# Designing a minibinder for a Liberibacter crescens lipoprotein

How can a small helical protein grip a surface where oily side chains lie among charged ones? Covering the oily groups is favorable, but it risks cutting their charged neighbors off from water. A site on a putative lipoprotein from Liberibacter crescens poses this problem, with a loop of acidic and nonpolar residues beside a set of strands.

The target sequence, possibly one domain of the protein: MCACGYRKSSTNITNNQSLSTLENIAISAQKCWFKSKDPTFSAYRLEPELDSFSNKPRLLIVPKNNPEDLPLLVVQGEGSPLRLSIFGPLMSKNISYRISKDIQRWSTGKKEC

The starting 72-residue minibinder: SKEERREELARQLALFFPEAERFYEEVAELLKNGGSGEEVLRLIRKYQAASENPELKVYYELLYRRVEKIIQ

In silico complex, binder last:
Amino acid sequence: MCACGYRKSSTNITNNQSLSTLENIAISAQKCWFKSKDPTFSAYRLEPELDSFSNKPRLLIVPKNNPEDLPLLVVQGEGSPLRLSIFGPLMSKNISYRISKDIQRWSTGKKEC
Amino acid sequence: SKEERREELARQLALFFPEAERFYEEVAELLKNGGSGEEVLRLIRKYQAASENPELKVYYELLYRRVEKIIQ
């Protein structure tokens, strides 16, 4: 029962929750990582992939000077309750601790850097 | 070159997802033997379909899109 998740017939609401949460994360990441000119993130940029027809909206971190390259980080939301997945090459590096902590905080509705 | 940068990023993929090492090896051999971009696209789909790792499947899809843009 609890392990299989709470099942509702409100699929559209679930998708909207995922998109809204990822939009909030994108806004906070843009502010705290990039607009702040944080040196930790100076080589990267944010590329949102928030297609409303997708069941799995994503945020991508790409090289700043080669944004067409394979993303270095993917943040993906799916399901109800919302499940966030954070994966990619940056997660093998020390920057991963900062990324995880910040995204976790922003996913709860907090906005602090 | 763009090809060298793409190959380096594929190696980084294999570092994070060890399952992808075979894929990288097969792509490298394909390109060494003069394989086409279309053959690379098929290889991506082959490995994407075979993987049971949903995160790696996402990365194969992202790689597919990047390669597709290059050959068009």
């Amino acid at each position: 029962m609890c392990a299989c998740g709470y099942r509702k017939s409100s699929t559209n609401i679930t998708n909207n929750q995922s998109l809204s949460t990822l939009e909030n994360i994108a806004i906070s990441a843009q502010k705290c990582w990039f607009k702040s000119k944080d040196p930790t993130f100076s080589a990267y940029r944010l590329e949102p992939e928030l297609d409303s027809f997708s069941n799995k909206p994503r945020l991508l971190i790409v090289p700043k000077n080669n944004p067409e390259d394979l993303p270095l980080l993917v943040v993906q939301g799916e399901g109800s309750p919302l499940r966030l997945s954070i994966f990619g090459p940056l997660m093998s590096k020390n920057i991963s601790y900062r990324i995880s902590k910040d995204i976790q905080r922003w996913s709860t509705g907090k906005k602090e850097c | 070159s763009k090809e060298e940068r793409r190959e380096e990023l594929a190696r980084q993929l294999a570092l994070f997802f060890p399952e992808a090492e075979r894929f990288y090896e097969e792509v490298a051999e394909l390109l060494k033997n003069g394989g086409s971009g279309e053959e690379v696209l098929r290889l991506i789909r082959k490995y994407q379909a075979a993987s049971e790792n949903p995160e790696l499947k996402v990365y194969y899809e992202l790689l597919y899109r990047r390669v597709e843009k290059i050959i068009q």

All structures and binding changes here come from a computer model assessing predicted interfaces, with nothing measured. Each design is built on and compared with the best so far, the incumbent.

## Helices 1 and 4 against the loop and strands

Problem: Binder R5 forms a salt bridge with target D69, while binder E55 and L62 rest on target F87 and P71. What does R5A+E55F+L62M do?

Solution: It is predicted to destabilize the complex severely, leaving no reliable pose. A bulky ring may crowd F87, but the three effects cannot be separated.

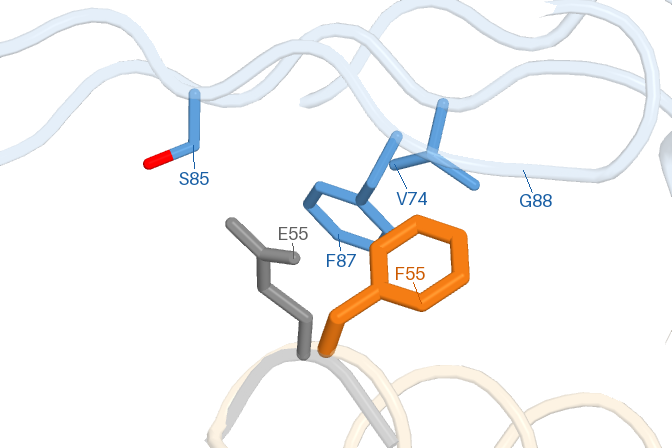
E55F overlaid on the earlier pose near target V74 and F87, with the old side chain gray, the new one orange and target residues blue. In every panel, a dashed line is a polar contact in that particular model; the text follows the consensus of the predictions, so the two can differ.

Problem: Binder Y59 lies against target L70, P71, V74, F87 and G88, and hydrogen bonds to the P71 backbone. How does Y59K fare?

Solution: Binding is predicted to weaken sharply, and the binder's placement becomes uncertain. A flexible, charged lysine probably suits this nonpolar niche poorly.

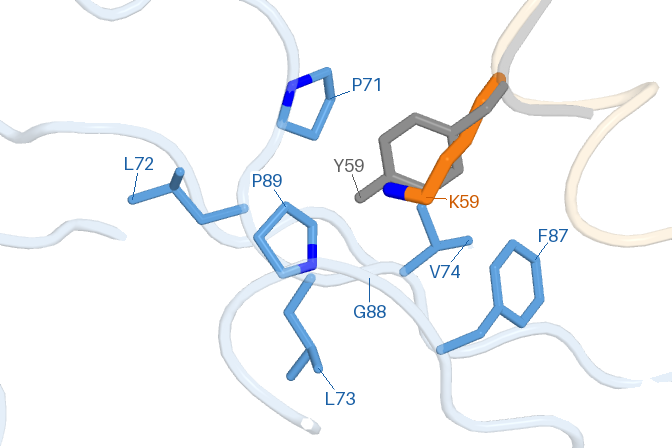
Y59K overlaid on the earlier pose near target P71, V74 and F87.

Problem: Binder L9 contacts target D69 and L70, binder F17 grazes target F87, and binder V58 meets target R58 and F87. What about L9F+F17I+V58M?

Solution: This is expected to be a much weaker binder, with no trustworthy pose. All three positions stay hydrophobic, so shape may be the trouble.

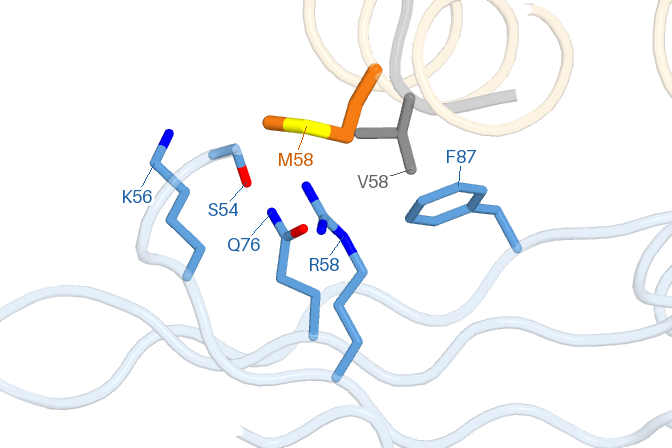
V58M near target R58, Q76 and F87.

Problem: Binder E55, V58 and Y59 all touch target F87. What follows from E55Q+V58S+Y59W?

Solution: The set is predicted to be strongly deleterious, and the model cannot place the binder with confidence. Serine offers less nonpolar surface and tryptophan needs more room, so either could upset the fit.

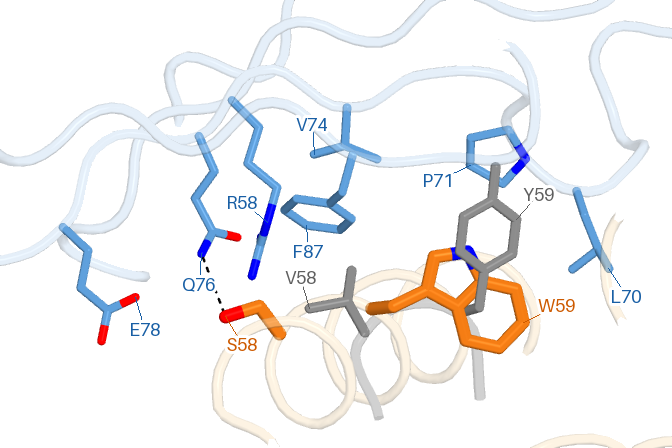
Y59W and V58S near target R58, P71 and F87.

Problem: R5N alone replaces the binder arginine paired with target D69. How much does that matter?

Solution: The mutation is predicted to be roughly neutral, so the incumbent stays. Binder N5 has no lasting contact and L9 leaves target L70, but binder Q12 now meets target D69, perhaps compensating.

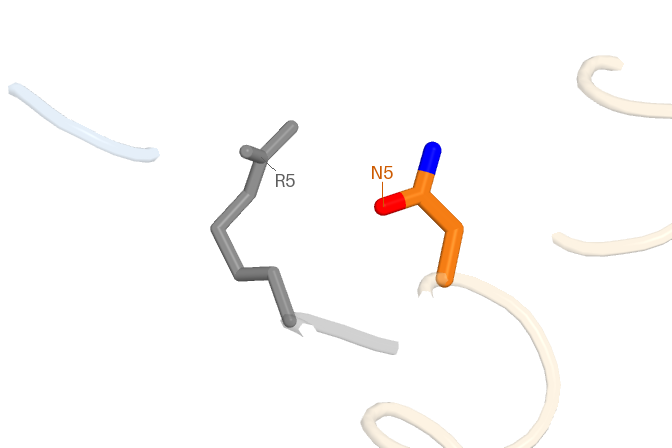
R5N, with the old binder overlaid on the new pose and no target residue close enough to draw.

Problem: Binder L9 and Y59 both touch target L70, and binder V58 touches target R58 and F87. What does L9F+V58L+Y59F bring?

Solution: Much weaker binding is predicted, without a dependable pose. Two side chains grow, and the hydroxyl that can bond to the target backbone disappears. Any of these could be responsible.

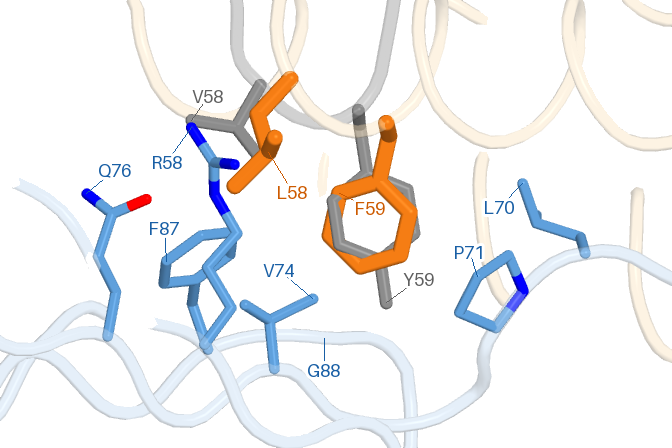
Y59F and V58L near target R58, P71 and F87.

Problem: Binder V58 sits in helix 4, against target R58 and F87. What is the effect of V58P?

Solution: It is predicted to destabilize the complex greatly, and no clear pose emerges. Proline lacks a backbone amide hydrogen and may distort this contact-rich helix.

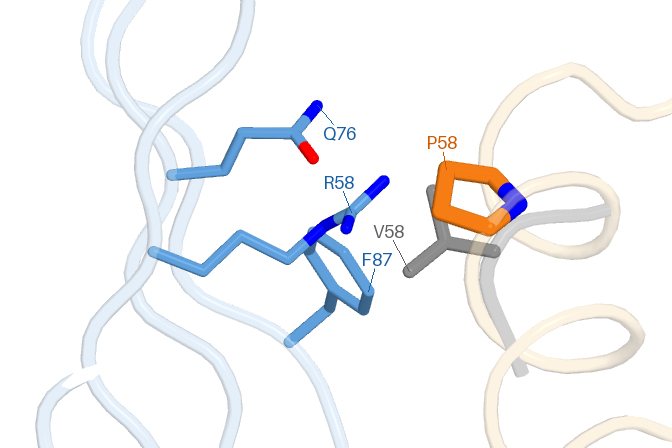
V58P overlaid on the earlier pose near target R58 and F87.

Problem: Binder L13 leans on target L70, while binder E55 and V58 share target F87. How does L13V+E55I+V58R compare?

Solution: A far weaker binder is expected, and its position is unresolved. The new arginine could be repelled by target R58, though the other mutations may also contribute.

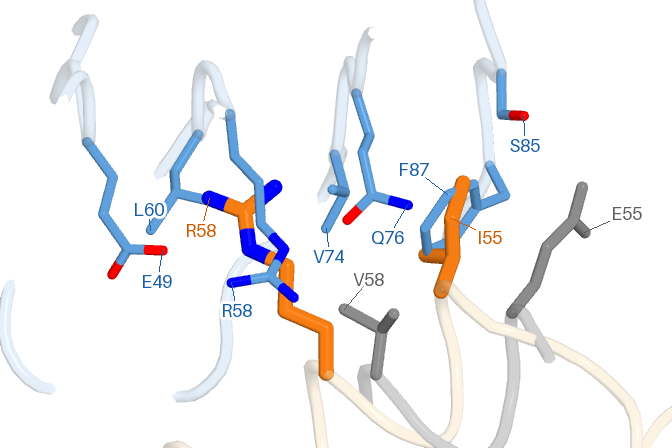
V58R and E55I overlaid on the earlier pose near target R58 and F87.

## Around the target's L70 and P71

Problem: Binder L63 presses on target L70. What happens with L63E?

Solution: The mutation is predicted to weaken binding. E63 still touches L70, but binder R5 loses its salt bridge and binder L9 slips off L70. A carboxylate is probably a poor neighbor for a leucine in an acidic loop.

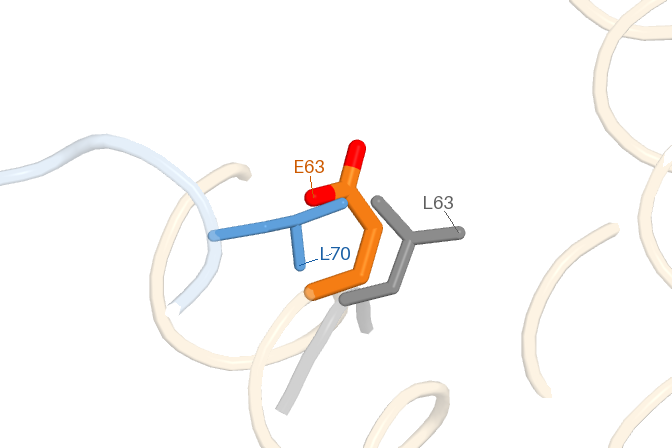
L63E beside target L70.

Problem: Binder L9 and Y59 cover target L70, and binder F17 brushes target F87. Where does L9E+F17Q+Y59E lead?

Solution: The combination is predicted to be highly deleterious, with no convincing pose. It likely trades away too much nonpolar surface while bringing negative charge toward target D69.

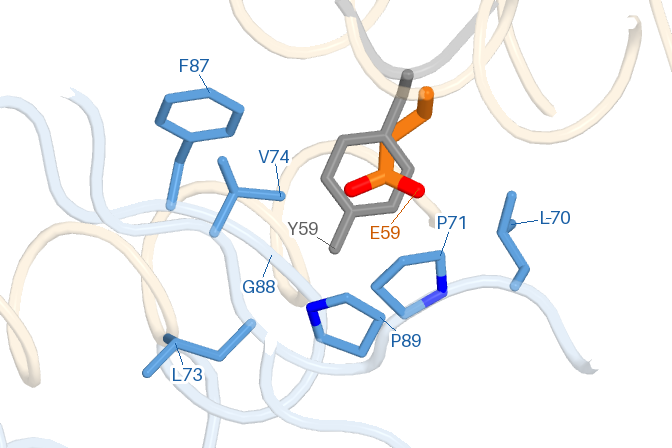
Y59E overlaid on the earlier pose near target L70, P71 and F87.

Problem: Binder R5, L62 and L63 contact target D69, P71 and L70, respectively. What comes of R5N+L62R+L63V?

Solution: Binding is predicted to weaken drastically, leaving the pose in doubt. Since R5N alone is predicted to be neutral, suspicion falls on replacing the leucines with a charged residue and a shorter one.

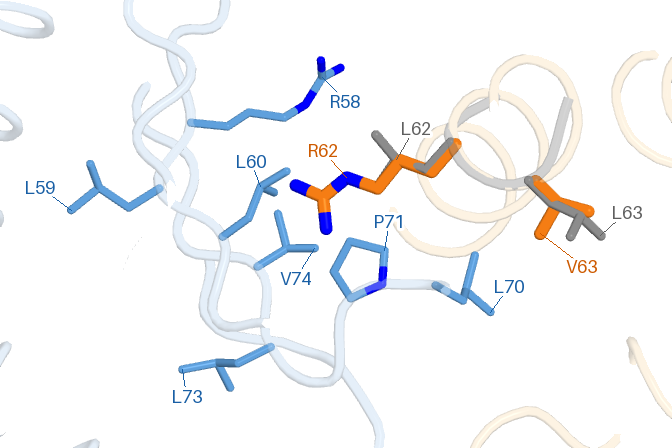
L62R and L63V overlaid on the earlier pose near target L60, L70 and P71.

Problem: Binder Y59 spans target L70, P71, V74, F87 and G88, bonding to the P71 backbone. What does Y59H do?

Solution: It is predicted to strengthen binding, and this design becomes the incumbent. H59 keeps the hydrogen bond and the F87 contact while giving up the other packing. Binder Q12 gains target D69, and binder F16 reaches target L70 as L9 leaves it. A compact ring that still donates a hydrogen bond may let the helices settle more comfortably.

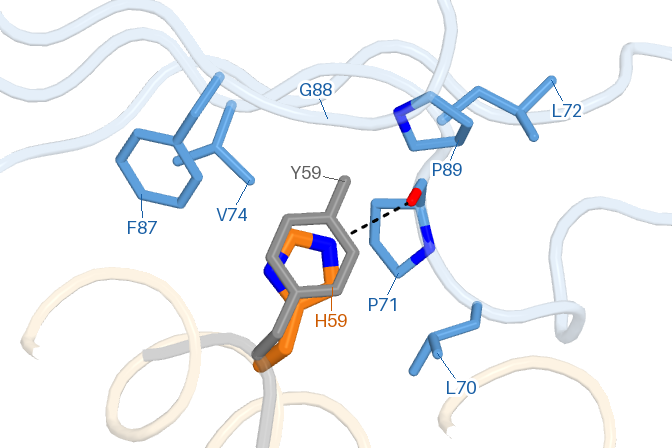
Y59H near target L70, P71 and F87.

## The rim and the nonpolar center

Problem: Binder R6 and I44 make no persistent target contact. Binder R65 pairs with target E49 but lies near the like-charged target R58. How does R6M+I44V+R65Q fare?

Solution: The trio is predicted to stabilize the complex and joins Y59H in the new incumbent. M6 and V44 remain without steady contacts, Q65 only skims E49, and binder L9 regains target L70. Relief from repulsion may outweigh the lost salt bridge, but no design isolates R65Q.

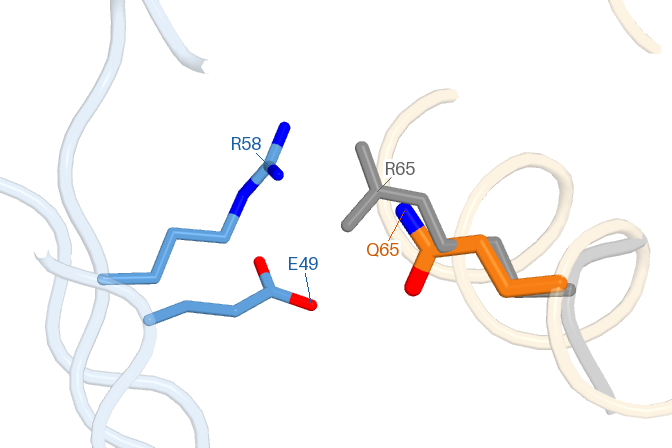
R65Q near target E49 and R58.

Problem: Binder L9, L13 and L63 cluster around target L70. What is the result of L9V+L13M+L63K?

Solution: This is expected to be a much weaker binder, lacking a credible pose. Shortening one leucine, reshaping another and replacing the third with a charge probably disrupts the cradle around L70.

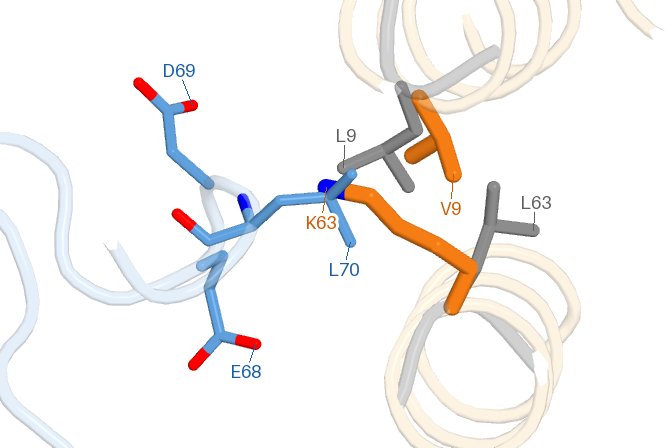
L9V and L63K overlaid on the earlier pose near target E68, D69 and L70.

Problem: Binder Q12 packs against target D69 and L70, hydrogen bonding to D69 and the L70 backbone. Binder H59 bonds to the target P71 backbone and touches F87, while binder L62 meets target L60 and P71. What about Q12Y+H59V+L62I?

Solution: It is predicted to be strongly deleterious. I62 keeps both partners, but Y12 and V59 touch only target L70, which loses binder L9, F16 and R66. The vanished hydrogen bonds are a plausible cause, though the mutations are not tested separately.

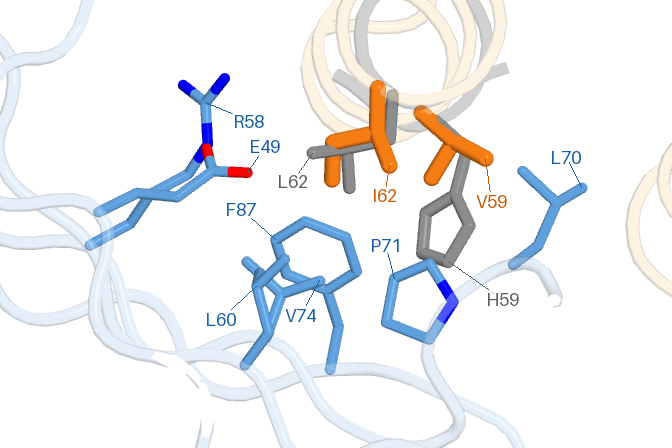
L62I and H59V near target L60, L70 and P71.

Problem: Binder P54, in helix 4, has no sustained contact with the target. Does P54E make a difference?

Solution: It is predicted to be about neutral and is not carried forward. E54 also finds no steady partner, which likely explains the result.

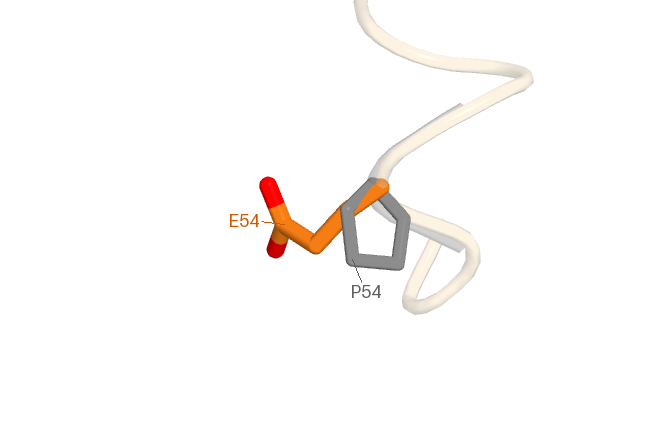
P54E, with no target residue close enough to draw.

## What this target wants

The best design carries R6M+I44V+Y59H+R65Q. Its interface is modelled with confidence, and it is expected to be a far stronger binder than the start.

Its sequence: SKEERMEELARQLALFFPEAERFYEEVAELLKNGGSGEEVLRLVRKYQAASENPELKVHYELLYQRVEKIIQ

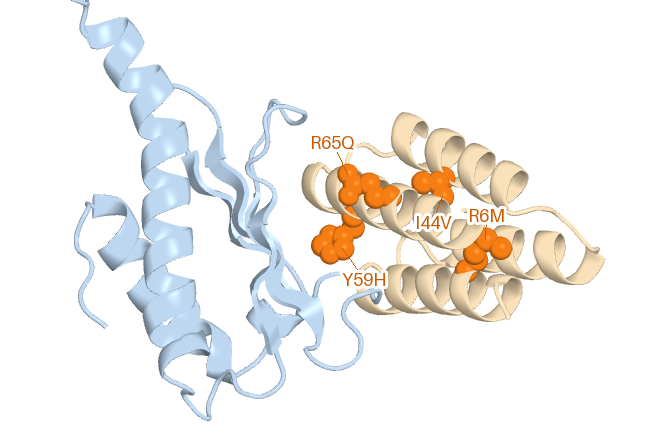
The final complex, with the target pale blue, the binder pale orange and side chains that differ from the start as orange spheres.

The predictions favor a nonpolar cradle for target L70, formed by binder L9, L13, F16 and L63. Binder L62 covers target L60 and P71, while binder E55 and a compact V58 rest on target F87. Most of these positions are changed only in groups, so their individual preferences remain uncertain.

Polar groups appear to set the alignment. Histidine is the favored residue tried at binder position 59, where it bonds to the target P71 backbone. Binder Q12 engages target D69 and the L70 backbone, and binder R66 pairs with target E47 while bonding to the backbone of E68 and D69. The salt bridges from binder R5 and R65 look dispensable.

The predictions disfavor lysine at binder position 59, glutamate at 63 and proline at 58. More tentatively, they argue against positive charge facing target R58 and against trading hydrogen bonds for extra hydrophobic surface.